# Designing a minibinder for the exodeoxyribonuclease 7 small subunit

Target, the exodeoxyribonuclease 7 small subunit from Verrucomicrobiota: MNVTFEEALSSLEKVVETLETGDIPLAELVKKYEEGLMFLKICENQLKDAELKIQQISQDNTQTTFNGLE

Starting binder: SPKEELELAVRISREIAEIAERSGIYSEPVLRFFKIQIRNLRIEKEIYDDLSEELKKEMEEVIEELEKLVEKIERELRKAS

Every structure and outcome here is a computed prediction, not a measurement.

## The binder's first loop and flanking helices

Q: Binder I25, in a loop, rests against target L40, C43, E44 and L47, while binder Q37 meets target Y33. What does I25T+Q37V do?

A: The pair is predicted to be harmless, and the starting design stays the incumbent. T25 only grazes the target, while V37 still reaches target Y33. New contacts from binder V30 and F33 to target L40 may offset the losses.

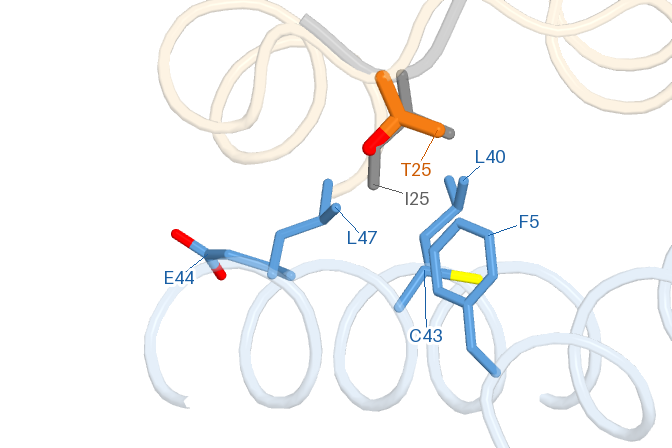
I25T near target L40, C43, E44 and L47, with the old side chain gray, the new one orange and target residues blue. In every panel, a dashed line is a polar contact in that particular model; only those that persist from model to model count as bonds in the text.

Q: Binder I19 lies against target L40, K41 and E44, and binder F33 sits among target L12, V16, L19, Y33 and G36. How does I19P+F33Y fare?

A: It comes out far behind in the prediction, with no reliable binding mode. Proline may disrupt helix 1, though the tyrosine could share the blame.

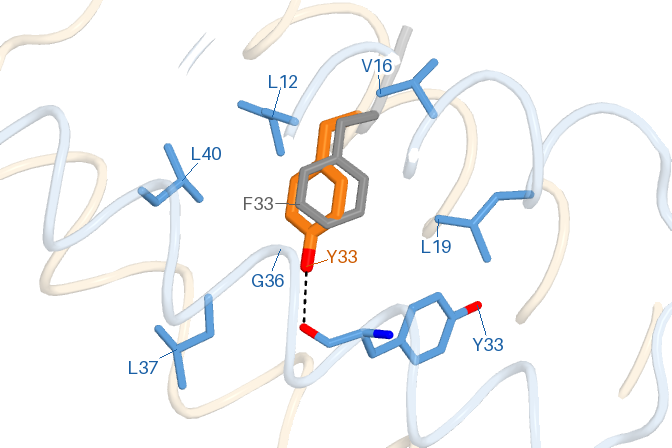
F33Y among target L12, V16, L19, Y33 and G36.

Q: Binder I19 shares target E44 with binder S23. What about I19Y+S23R?

A: This is predicted to be very harmful, and the binder cannot be placed with confidence. Two larger side chains a turn apart may crowd the target helix.

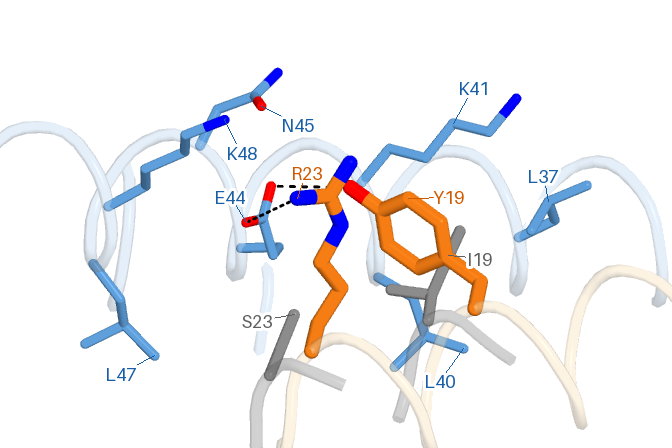
I19Y+S23R near target L40, K41, E44 and K48.

Q: Binder E5 touches target L26 and A27, and binder R22 forms a salt bridge with target E44. What follows from E5I+R22K?

A: The variant is expected to reduce affinity. I5 adds target V30 to its contacts, but K22 holds no lasting contact. The lost salt bridge may outweigh the extra packing.

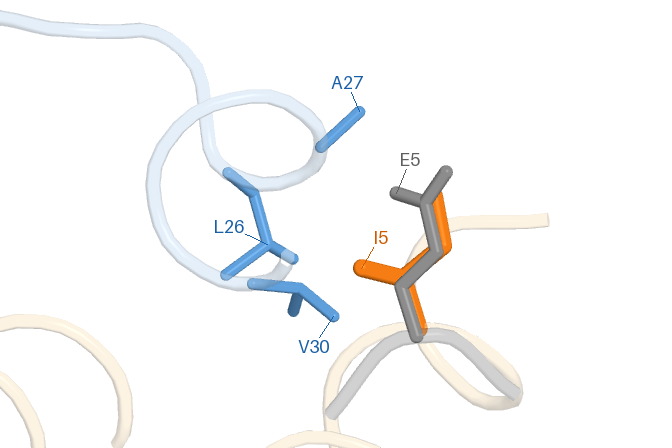
E5I beside target L26, A27 and V30.

Q: Binder I25 covers the patch around target L47, and binder P29 meets target L9 and E13. How does I25V+P29F compare?

A: It falls far behind in the prediction. V25 gives up target E44, and F29 gives up target L9. Binder R32 also loses its salt bridge to target E13, perhaps because replacing proline shifts helix 2.

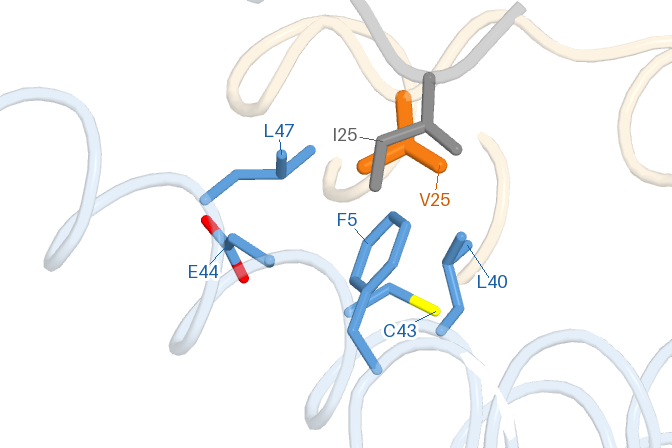
I25V near target L40, C43, E44 and L47.

Q: Binder A20 just brushes target L40, and binder Q37 leans on target Y33. What does A20R+Q37F do?

A: The prediction marks it as very harmful, and no dependable complex emerges. Either bulky replacement might lack room.

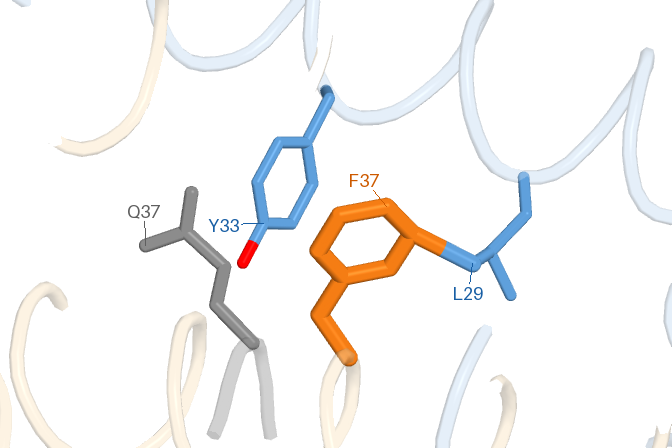
Q37F near target L29 and Y33.

## Around the edges of the hydrophobic face

Q: Binder R32 forms salt bridges with target E13 and E20 and touches target V16. What happens with R32V?

A: This single mutation is expected to reduce affinity sharply. Valine keeps the contact with target V16 but cannot pair with either glutamate, suggesting that the long, positive side chain matters.

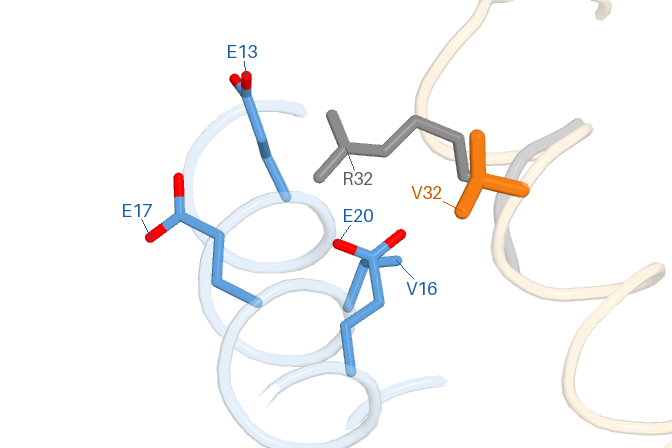
R32V opposite target E13, V16 and E20.

Q: Binder S23 touches target E44, while binder V30 only skims target L9, L12 and L40. How does S23H+V30L fare?

A: It comes out behind in the prediction. H23 hydrogen-bonds to target E44 and reaches target K48, and L30 settles against target L12 and L40. These gains do not explain the result.

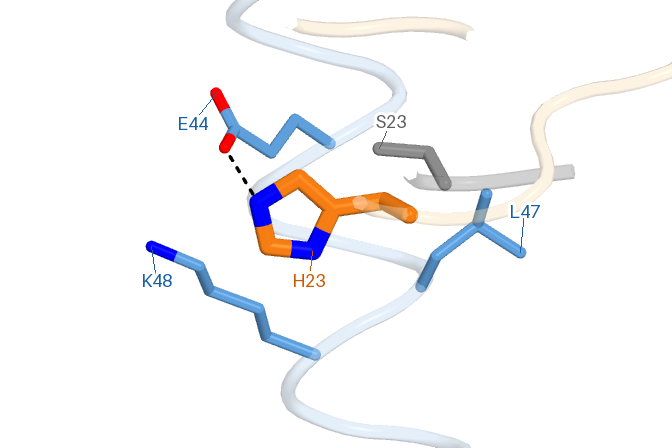
S23H near target E44, L47 and K48.

Q: What does I25D do to the binder's contact with target L40, C43, E44 and L47?

A: It is predicted to be very harmful. D25 holds no lasting contact, and the binder docks differently. A negative charge probably suits neither the hydrophobic patch nor target E44.

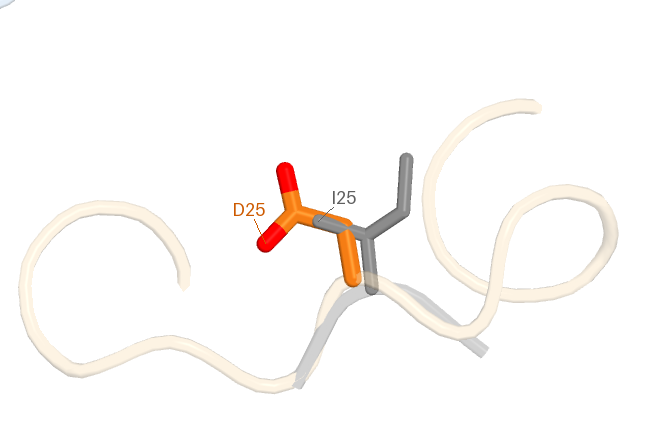
I25D, with the old binder overlaid on the new pose and no target residue close enough to draw.

Q: Binder L6 rests on target L26. What is the effect of L6A?

A: Affinity is expected to fall. A6 no longer engages the target, and binder N40 loses target L29. Alanine seems too short to support this end of the interface.

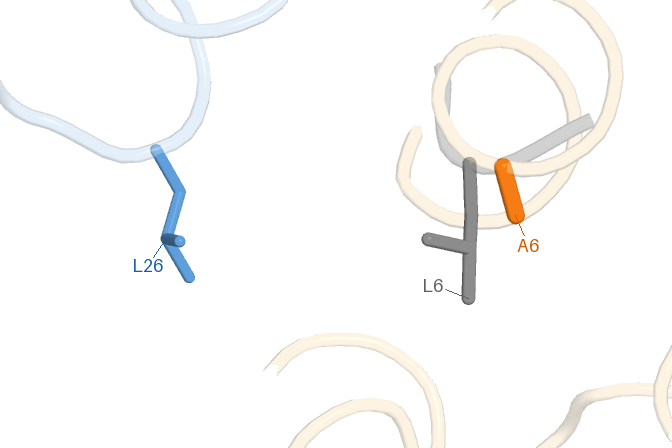
L6A beside target L26.

Q: Binder S23 meets target E44, and binder V30 lies loosely near target L9, L12 and L40. What about S23Y+V30I?

A: The variant lands far behind in the prediction. Y23 spreads over target E44, L47 and K48, and I30 meets target L12 and L40. However, binder I19 loses target K41 and binder I25 loses target C43, so the added bulk may displace neighbours.

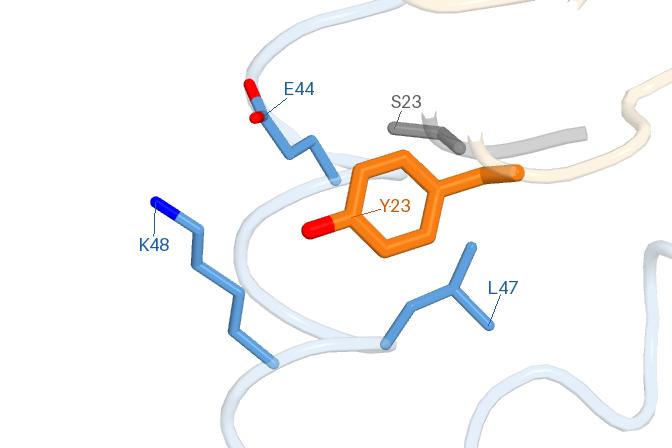
S23Y near target E44, L47 and K48.

Q: Binder F33 occupies the pocket around target V16, and binder Y48 touches target L26. How does F33Y+Y48P compare?

A: It is predicted to be harmful. The new tyrosine keeps most pocket contacts and hydrogen-bonds to the backbone of target Y33, while P48 lets go of target L26. Either that loss or a hydroxyl in a greasy pocket could be responsible.

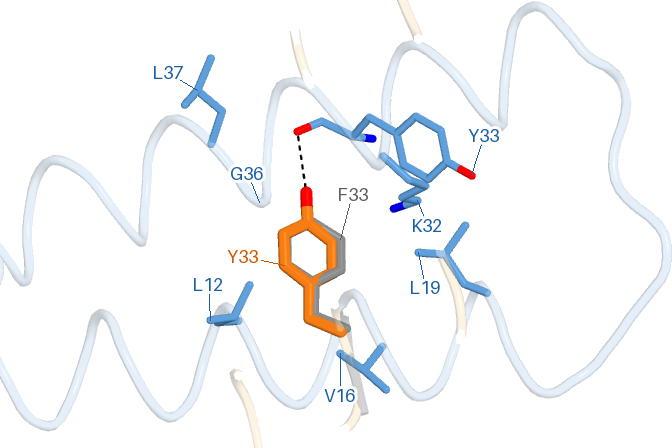
F33Y among target L12, V16, L19, Y33 and G36.

## Along the binder's first helix

Q: Binder I12 lies against target Y33, E34 and L37. What does I12T do?

A: It is predicted to be helpful and becomes the incumbent. T12 keeps the same partners, while binder I16 loses target L40. A smaller, more polar residue may sit more comfortably beside target E34, though the contacts give no clear explanation.

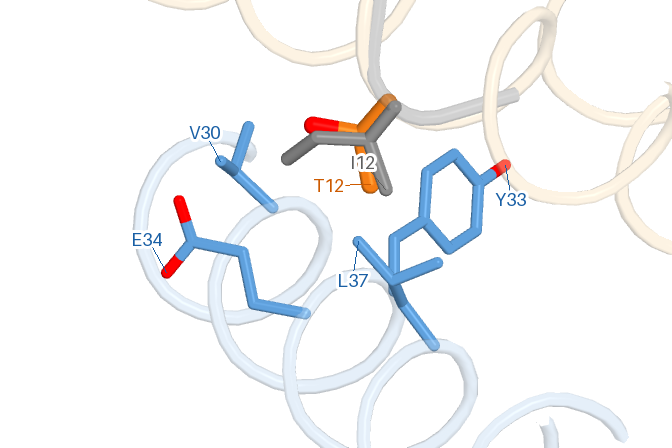
I12T against target Y33, E34 and L37.

Q: In the incumbent, binder I16 touches target Y33 and L37, and binder E71, on helix 3, has no lasting target contact. How does I16A+E71K fare?

A: It comes out ahead in the prediction, and both mutations join I12T in the incumbent. A16 only grazes target L37 and L40, while binder F33 gains target L40. Alanine may make room for the ring, but K71, although away from the target, could also contribute.

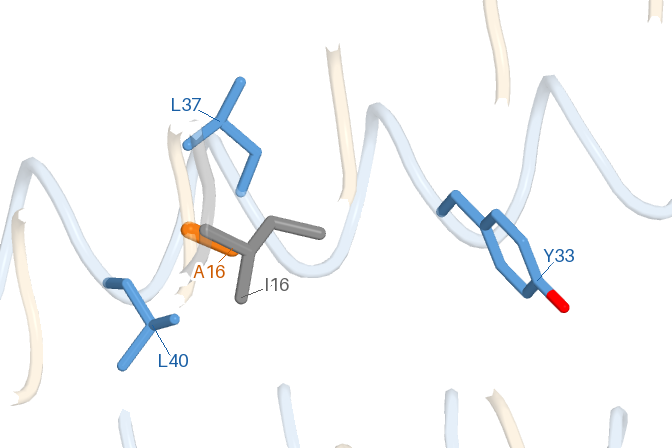
I16A near target Y33, L37 and L40.

Q: Binder E5 meets target L26 and A27, and binder N40 meets target L29. What follows from E5L+N40G?

A: A large drop in affinity is expected. The binder repositions, with L5 against target Y33, E34 and L37 and G40 just brushing target V16. Leucine may seek another hydrophobic patch, and glycine may loosen helix 2.

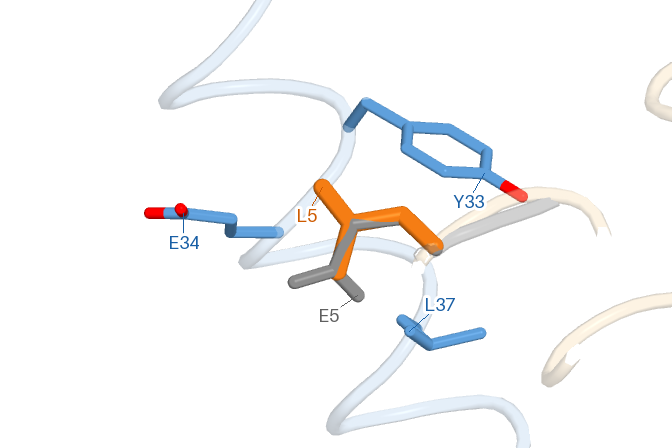
E5L near target Y33, E34 and L37, with the old binder overlaid on the new pose.

Q: Binder E5 touches target L26 and A27, whereas binder V62, on helix 3, stays clear of the target. What about E5L+V62I?

A: It comes out behind in the prediction. The binder again shifts, with L5 on target E34 and I62 still out of contact. Both E5L variants move, which suggests that glutamate helps set the alignment.

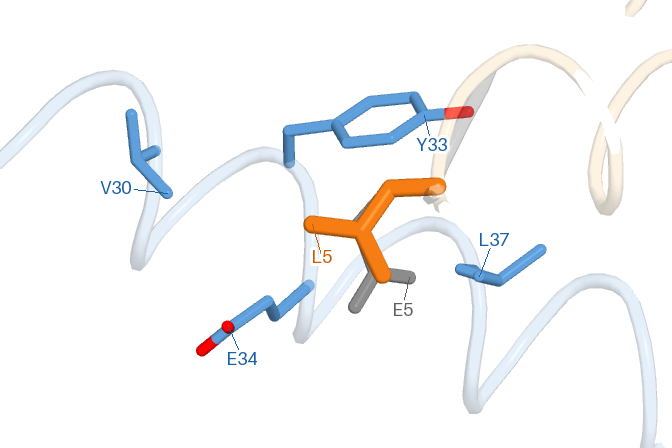
E5L near target V30, Y33, E34 and L37, with the old binder overlaid on the new pose.

Q: Binder A16 skims target L37 and L40, and binder F33 now includes target L40 among its pocket contacts. What does A16K+F33Y do?

A: This is predicted to be very harmful, leaving no trustworthy placement. Lysine may bury a charge among leucines. F33Y retained a pose alongside Y48P, so it is unlikely to explain the collapse alone.

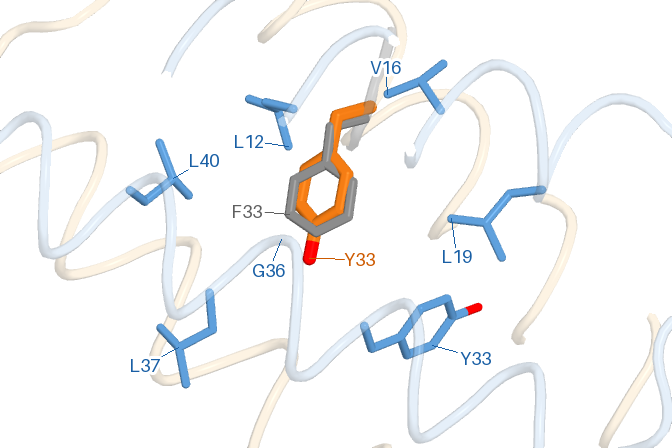
F33Y near target L12, V16, L19, Y33 and L40, with the variant overlaid on the earlier design's pose.

## What this target wants from a binder

The best design carries I12T+I16A+E71K and comes out far ahead of the start in the prediction, with a confidently modelled interface.

Final binder: SPKEELELAVRTSREAAEIAERSGIYSEPVLRFFKIQIRNLRIEKEIYDDLSEELKKEMEEVIEELEKLVKKIERELRKAS

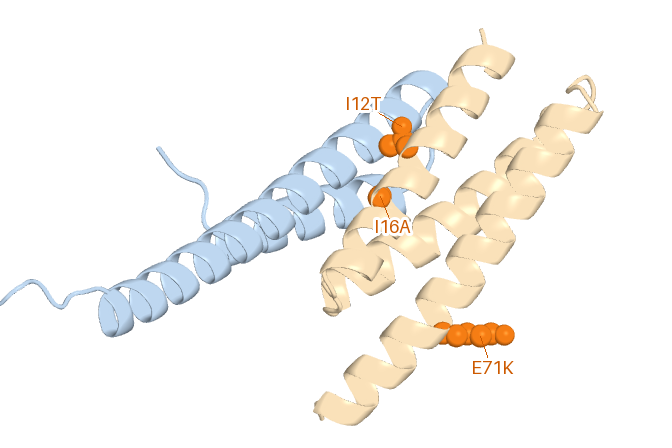
The whole final complex, with the target pale blue, the binder pale orange and side chains that differ from the start as orange spheres.

The predictions favor a hydrophobic centre, with binder F33 in the pocket formed by target L12, V16, L19, Y33, G36 and L40. Beside it, they favor modest side chains: threonine at binder position 12 and, tested only with E71K, alanine at 16.

At one end, binder I19 and I25 cover the region around target L40, and position 25 appears to accept threonine but not aspartate. At the other, binder L6 and Y48 cover target L26. Positive side chains meet the acidic rim, with binder R32 bridging target E13 and E20 and, on less direct evidence, binder R22 pairing with target E44.

The predictions disfavor shortening binder L6 or R32. Judging from combined mutations, they also discourage tyrosine at binder position 33, hydrophobic replacements at 5, added bulk at 23 and 30, lysine at 16, and proline or tyrosine at 19.